Biochemist: How does a nanobody grip a surface where exposed hydrophobic side chains sit among carboxylates, which are costly to strip of water? That is the problem posed by this site on glycine cleavage system H protein from a Bacillota bacterium.

Target: MYPEELNYHKEHTWVKKEGNEALIGITKYAVEQLGEILFVEMPDEDDDIEKGEEFGVVESSKVASDLIAPISGELLEINEDVEDDPDLLSEAPYDSWIIKVKIEDEEEFESLLESKDYKAQLD

Starting nanobody: QVQLQESGGGLVQPGGSLRLSCAASGSDFSFDIMGWYRQAPGKQRELVAAIRSDGKTRYADSVKGRFTISRDNAKNTVYLQMNSLKPEDTAVYYCTAVDYSIRELYWGQGTQVTVSS

Folding the sequences together gives this model.
């Protein structure tokens, strides 16, 4: 299930746009590939978020996987609930945003995948 | 090859303490994550605590404030200090170690902890 109101990046991050801000998380597909999530490494408060580059790391019982930024932006907030309890990502991936950013480039947002296109590339 | 050896389990009265140790052999490098899982009879195995090589820790809610995980990277050893033990803590405790470079998760054979009067 991939909510139609969200936009997606090929590296399995989602974006929920809220005006000039956006919430960013990982998809159910990413959660299924990771297995049991043990730790989430958040970006530092001074970090720049750049599309296509890592902004954090998810560490599971199987692998460490980079979190790839779907859009560029100024980091506004990390979700400390997710940092303290990474199981939230597995339980409710679309309610468990990881970072909030101020959108720098609306064209980057417009280039993201819609739900149907994201689903089509998972095969 | 890598082997994990637990020690320190046993029988203890409620309110007591135990210290578990787990040494990894067969490897010259530190693991990315070391940890402890437990499994009580008739229950699913559950995470108790995990610790990264840099010392960041995670605990199950049921053990926060009572258990402390620590590690010695030079000895490839992880410890679990268990205080204020309850009958509900009775389980087999398994040591784990994760090596992301080869995507391996290692398990010990387990050590029994029994909390009973």
């Amino acid at each position: 299930m991939y909510p139609e109101e969200l936009n997606y990046h090929k590296e399995h991050t989602w974006v929920k746009k809220e005006g000039n801000e956006a919430l960013i998380g990982i998809t159910k597909y990413a959660v299924e590939q990771l297995g049991e999530i043990l730790f989430v490494e958040m970006p530092d408060e001074d970090d720049d978020i750049e599309k296509g580059e890592e902004f954090g790391v998810v560490e599971s019982s199987k692998v460490a996987s980079d979190l790839i930024a779907p859009i560029s932006g100024e980091l506004l907030e990390i979700n400390e609930d997710v940092e303290d309890d990474p199981d939230l990502l597995s339980e409710a991936p679309y309610d468990s945003w990881i970072i909030k950013v101020k959108i720098e480039d609306e064209e980057e947002f417009e280039s993201l995948l819609e739900s149907k296109d994201y689903k089509a590339q998972l095969d | 090859q890598v082997q994990l050896q637990e020690s320190g389990g046993g029988l203890v009265q409620p309110g007591g303490s135990l210290r578990l140790s787990c040494a990894a052999s067969g490897s010259d490098f530190s693991f990315d994550i070391m940890g402890w899982y437990r499994q009580a009879p008739g229950k699913q195995r559950e995470l108790v605590a995990a610790i990264r090589s840099d010392g960041k820790t995670r605990y199950a809610d049921s053990v926060k404030g009572r258990f402390t995980i620590s590690r010695d990277n030079a000895k490839n050893t992880v410890y679990l200090q268990m205080n204020s033990l309850k009958p509900e803590d009775t389980a087999v405790y398994y040591c784990t170690a994760v090596d992301y470079s080869i995507r391996e998760l290692y398990w010990g054979q387990g050590t029994q902890v029994t909390v009973s009067s």

Structural biologist: Every structure and binding outcome here is computed, not measured. Numbering runs sequentially along each chain, without an antibody scheme. Substitutions are always in the nanobody, and the residues they contact are the target's.

Biochemist: Round one is Ile51Tyr/Tyr100Asn. Ile51 in CDR2 grazes Phe39, while Tyr100 in CDR3 lies against Glu59, Lys62, Val63 and Ala64 and hydrogen-bonds to the Ser60 backbone. What happens?

Structural biologist: Computed binding drops sharply, and no reliable pose emerges. Losing the broad ring of Tyr100 may matter, but either substitution could be responsible.

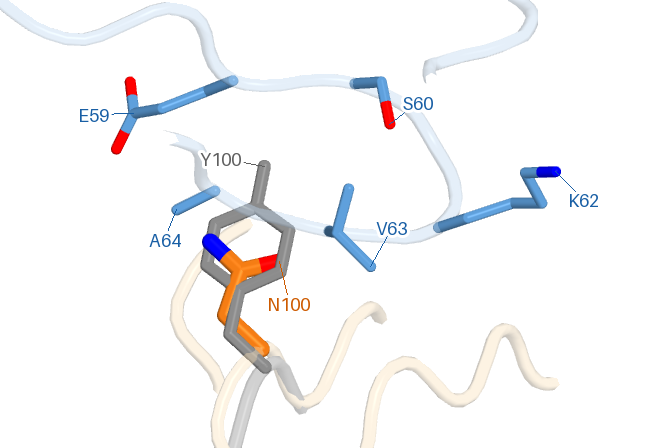
Tyr100Asn overlaid on the earlier pose near Glu59, Ser60 and Val63, with the old side chain gray, the new orange and the target blue. Each close-up shows one of several predicted models, with close polar atoms joined by dashes; only those that persist from model to model count as bonds in the text.

Biochemist: What about Ser53Arg/Lys56Arg/Arg58Lys in CDR2? Ser53 has no lasting contact. Lys56 touches Phe39 and pairs with Glu83. Arg58 bonds to the Ile37 and Leu38 backbone, touches Phe39 and Pro86, and pairs with Asp87.

Structural biologist: This outperforms in silico and becomes the best design so far. Arg56 stays on Phe39, trading Glu83 for a hydrogen bond to the Val40 backbone. Lys58 keeps Ile37 and Asp87 and rests on Leu38 and Phe39. Arg53 finds no steady partner, though its charge may suit this acidic target. Their contributions cannot be separated.

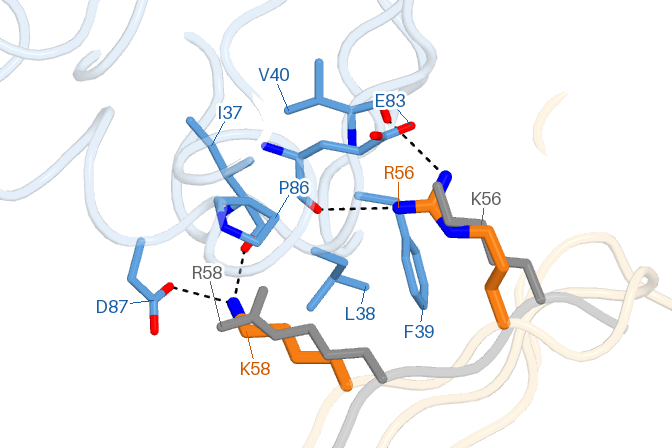
Arg58Lys and Lys56Arg with Ile37, Phe39, Val40 and Asp87.

Biochemist: And Val98Ile? This CDR3 valine just brushes Ser61 and Lys62.

Structural biologist: The modelled interface improves, so Ile98 is carried forward. It settles against Ser61, its extra carbon probably filling a gap, although Ile33 loses Leu38 and Tyr100 loses Lys62.

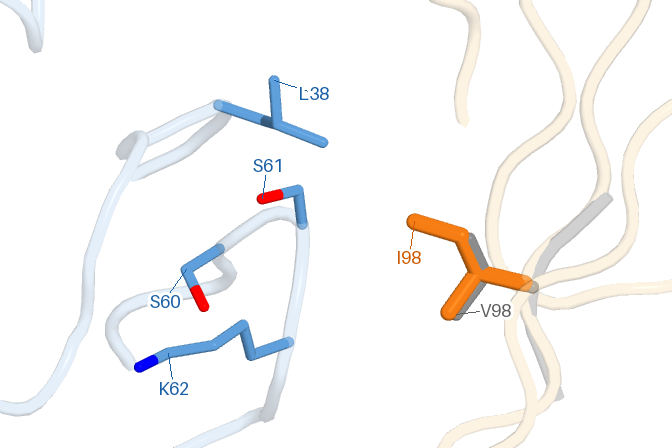
Val98Ile beside Ser61 and Lys62.

Biochemist: Next is Arg52Lys/Tyr100Thr. Arg52 in CDR2 lies on Phe39 and forms salt bridges with Glu41 and Glu59. Tyr100 covers Glu59, Val63 and Ala64 and bonds to Ser60.

Structural biologist: It is expected to be a much weaker binder. Lys52 retains those partners while Thr100 has no lasting contact, which suggests the missing tyrosine without proving it.

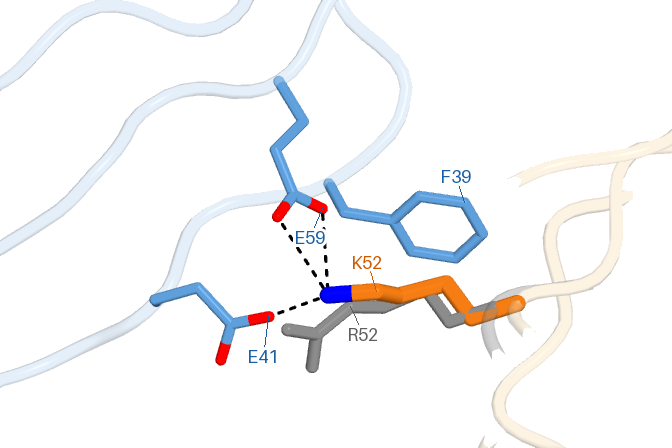
Arg52Lys with Phe39, Glu41 and Glu59.

Biochemist: How does Arg103Glu/Leu105Thr fare? In CDR3, Arg103 touches Val63 and Leu105 skims Ser61.

Structural biologist: Computed binding goes up, and both are kept. Glu103 still touches Val63, Thr105 hydrogen-bonds to the Ser61 backbone, and Tyr100 regains Lys62. A small hydroxyl plausibly suits that exposed backbone, though the charge reversal may contribute.

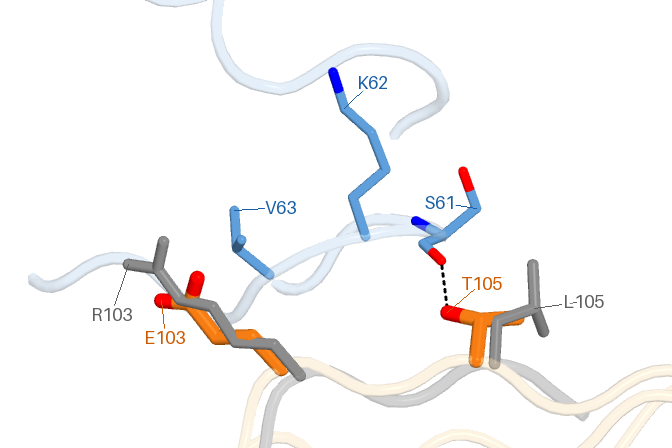
Arg103Glu and Leu105Thr near Ser61, Lys62 and Val63.

Biochemist: And Arg52Tyr alone, replacing the arginine that spans Phe39, Glu41 and Glu59?

Structural biologist: It underperforms badly in silico, with no dependable pose. Tyrosine could meet a phenyl ring, but presumably cannot replace a cation between carboxylates.

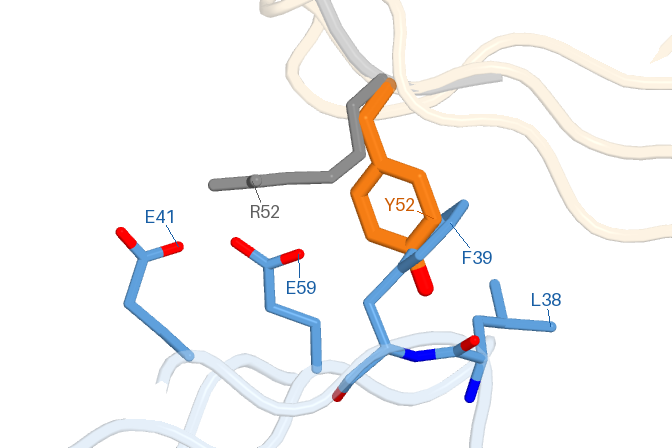
Arg52Tyr overlaid on the earlier pose near Phe39, Glu41 and Glu59.

Biochemist: Take Ile33Leu/Arg56Tyr/Thr105Lys. Ile33 in CDR1 and Arg56 both touch Phe39, and Arg56 and Thr105 bond to the Val40 and Ser61 backbone respectively.

Structural biologist: The modelled interface deteriorates greatly. Leu33 and Lys105 keep those contacts, but Tyr56 loses Val40 and hardly reaches Phe39. Nanobody Tyr37 and Ala50 also lose packing on Glu36 and Phe39, so the damage seems distributed.

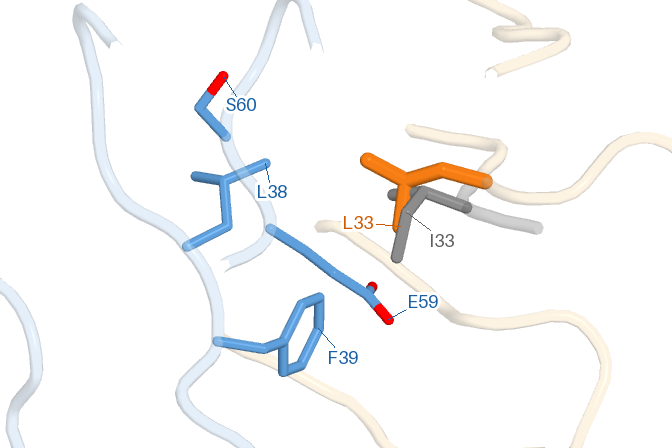
Ile33Leu near Leu38 and Phe39.

Biochemist: What of Ile98Val/Tyr100Arg? Ile98 rests on Ser61, and Tyr100 spans the stretch from Glu59 to Ala64.

Structural biologist: Computed binding falls steeply. Arg100 gains salt bridges to Glu41 and Glu59 but loses Ser60, Lys62 and Val63. Val98 disengages, and framework Tyr37 releases Glu36. The new charge pairs apparently cannot offset those losses.

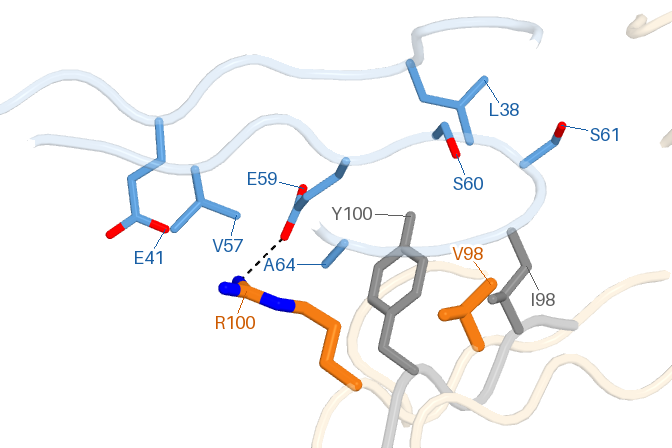
Tyr100Arg and Ile98Val with Glu41, Glu59, Ser61 and Ala64.

Biochemist: And Ile98Ala by itself, at that same Ser61 contact?

Structural biologist: It is expected to be a weaker binder. Alanine scarcely reaches Ser61. Like valine, it seems too short for the gap.

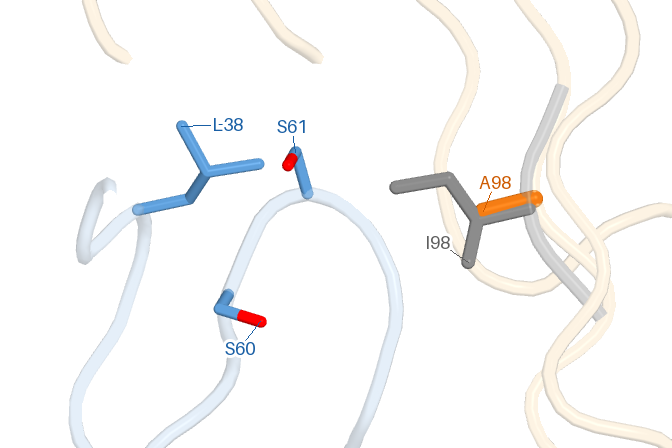
Ile98Ala near Ser60 and Ser61.

Biochemist: Now Arg52Trp/Thr57Trp. Arg52 holds Phe39 and the glutamates, while Thr57 only grazes Phe39.

Structural biologist: This heavily underperforms in silico and yields no trustworthy pose. Lost charge and added bulk are both plausible causes.

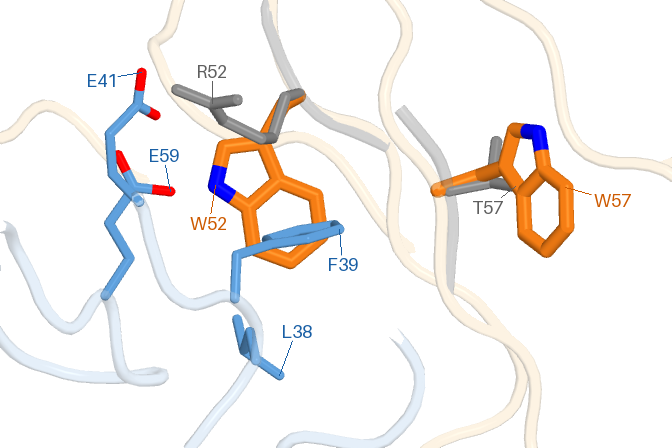
Arg52Trp and Thr57Trp overlaid on the earlier pose near Phe39, Glu41 and Glu59.

Biochemist: What about Ile33Val/Thr57Ser/Glu103Asp? Ile33 rests on Phe39, Thr57 brushes it, and Glu103 touches Val63.

Structural biologist: Computed binding is about level, and the best design so far stands. Each shorter side chain keeps its contact, though Arg56 slips off Phe39. Modest trimming here looks tolerable.

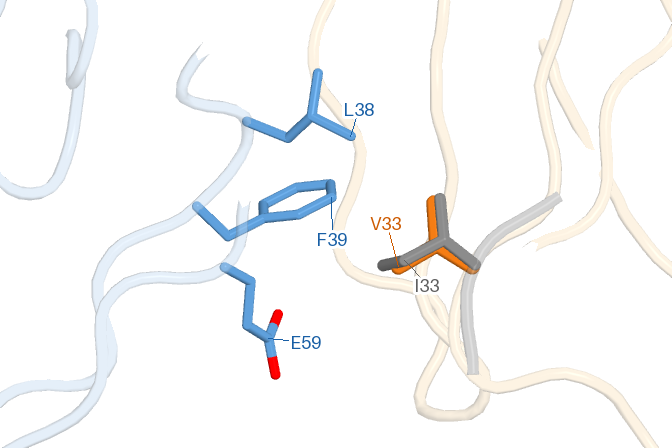
Ile33Val near Leu38 and Phe39.

Biochemist: And Lys58Met? The lysine lies on Leu38 and Phe39, bonds to the Ile37 backbone and pairs with Asp87.

Structural biologist: The modelled interface deteriorates. Methionine keeps only Phe39. It has similar reach but no ammonium group, so the lost polar contacts are the likely cost.

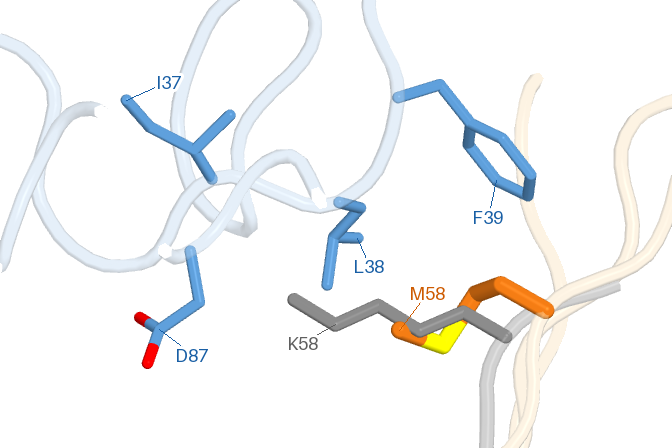
Lys58Met with Ile37, Leu38, Phe39 and Asp87.

Biochemist: Consider Ile51Val/Arg52Leu. Ile51 is marginal to Phe39, and Arg52 engages it along with Glu41 and Glu59.

Structural biologist: This is expected to be a far weaker binder. Val51 stays marginal, while Leu52 keeps Phe39 without the salt bridges. Hydrophobic contact alone is probably insufficient there.

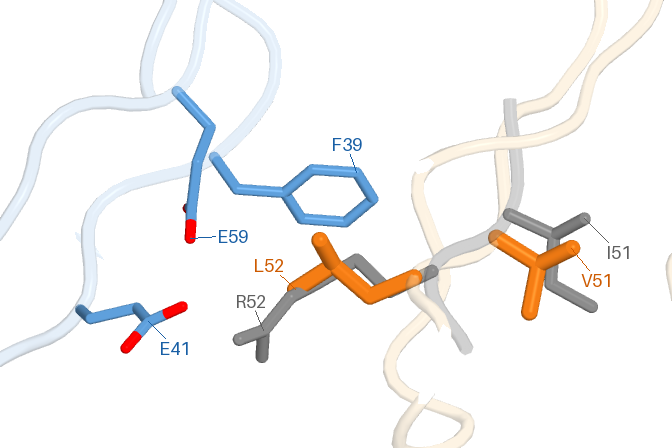
Arg52Leu and Ile51Val near Phe39, Glu41 and Glu59.

Biochemist: How about Tyr100Trp/Thr105Gln? Tyr100 covers Glu59 and Lys62 through Ala64, and the two residues bond to the Ser60 and Ser61 backbone respectively.

Structural biologist: Computed binding goes down a long way. Trp100 keeps most contacts but loses Lys62, and Gln105 loses its hydrogen bond. Those changes look small for such a drop, so the contacts explain it only partly.

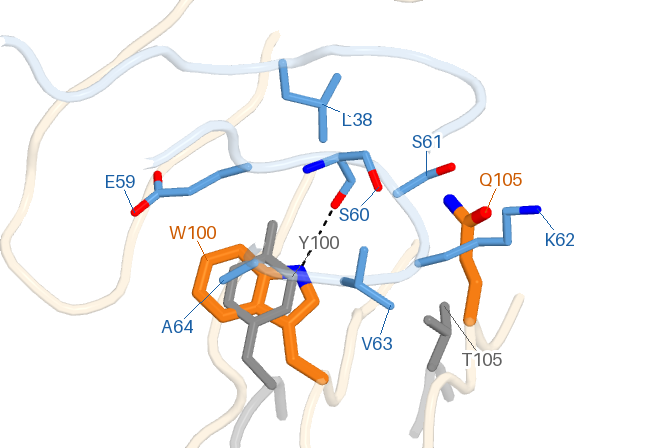
Tyr100Trp and Thr105Gln along the stretch from Glu59 to Ala64.

Biochemist: And Ile51Phe/Lys58Trp/Tyr100Phe? Ile51 skims Phe39, Lys58 links Ile37 and Asp87, and Tyr100 bonds to Ser60 amid its packing.

Structural biologist: It underperforms severely in silico, without a credible pose. Added bulk, lost charge or the missing hydroxyl could each contribute.

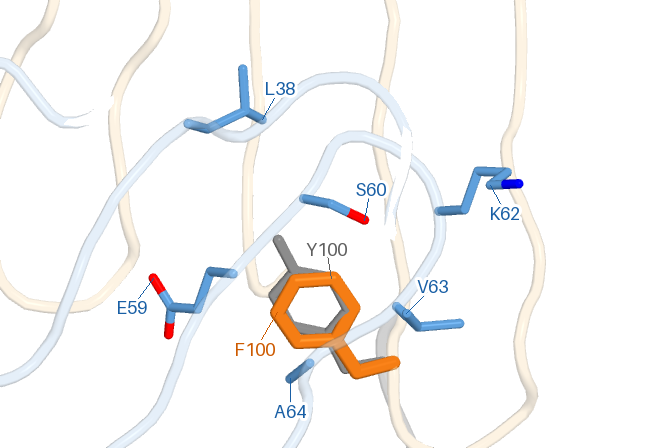
Tyr100Phe overlaid on the earlier pose near Glu59, Ser60 and Val63.

Biochemist: What does Ile33Leu do alone, where isoleucine rests on Phe39?

Structural biologist: Computed binding goes down, even though leucine keeps Phe39 and adds Leu38. The contacts do not explain it. Since valine seems tolerated, branching near the backbone may matter.

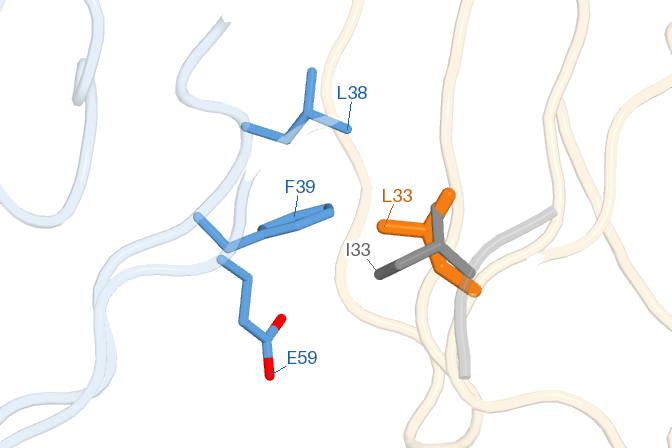
Ile33Leu beside Leu38, Phe39 and Glu59.

Biochemist: Then Ile33Tyr/Arg52Val/Arg56Tyr? All three touch Phe39, with Arg52 also holding the glutamates and Arg56 the Val40 backbone.

Structural biologist: It is expected to be a much weaker binder, and no convincing pose forms. Reshaping the surroundings of Phe39 while removing two cations probably disrupts both fit and charge pairing.

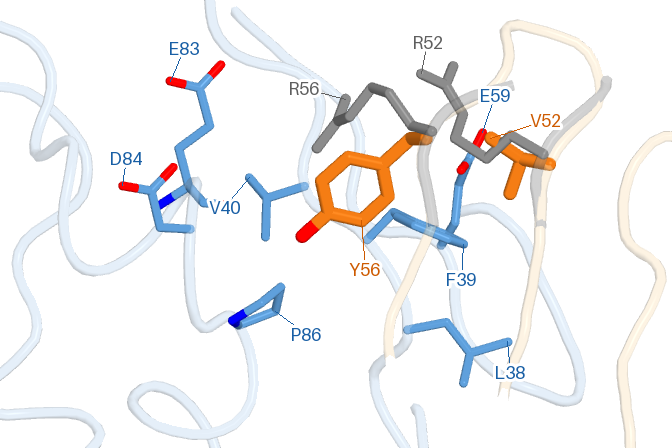
Arg56Tyr and Arg52Val overlaid on the earlier pose near Phe39, Val40 and Glu59.

Biochemist: Which design comes out on top?

Structural biologist: The one from round five, carrying Ser53Arg/Lys56Arg/Arg58Lys/Val98Ile/Arg103Glu/Leu105Thr. It far outperforms the start in silico, with a confidently modelled interface.

Final nanobody: QVQLQESGGGLVQPGGSLRLSCAASGSDFSFDIMGWYRQAPGKQRELVAAIRRDGRTKYADSVKGRFTISRDNAKNTVYLQMNSLKPEDTAVYYCTAIDYSIEETYWGQGTQVTVSS

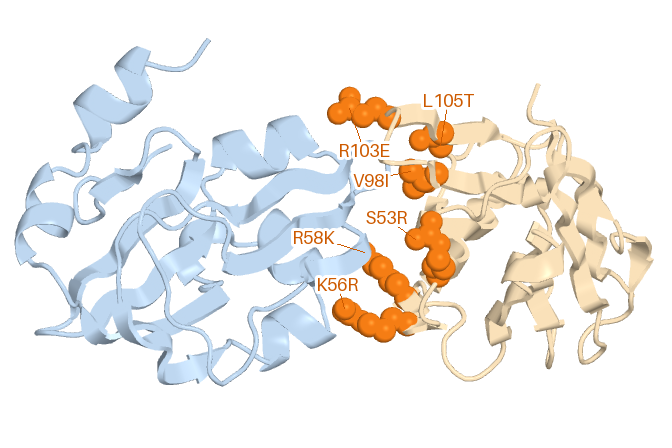
The final complex, with the target pale blue, the nanobody pale orange and side chains that differ from the start as orange spheres.

Biochemist: So what does this target want from a binder?

Structural biologist: The predictions favor surrounding the target's Phe39 with compact Ile33 and Ala50 and with long cations that also reach polar partners: Arg52 to Glu41 and Glu59, Arg56 to the Val40 backbone, and Lys58 to Ile37 and Asp87. Framework Tyr37 and Leu47 meet Glu36 and Leu38.

Along the target's Glu59 to Ala64 stretch, they favor Ile98 for packing, Thr105 for a backbone hydrogen bond, and Tyr100 for both, although that tyrosine is never replaced alone. Position 103 appears to accept either acidic residue. They disfavor uncharged replacements at 52 or 58, leucine at 33, shorter side chains at 98, and the combinations that add aromatic bulk to CDR2.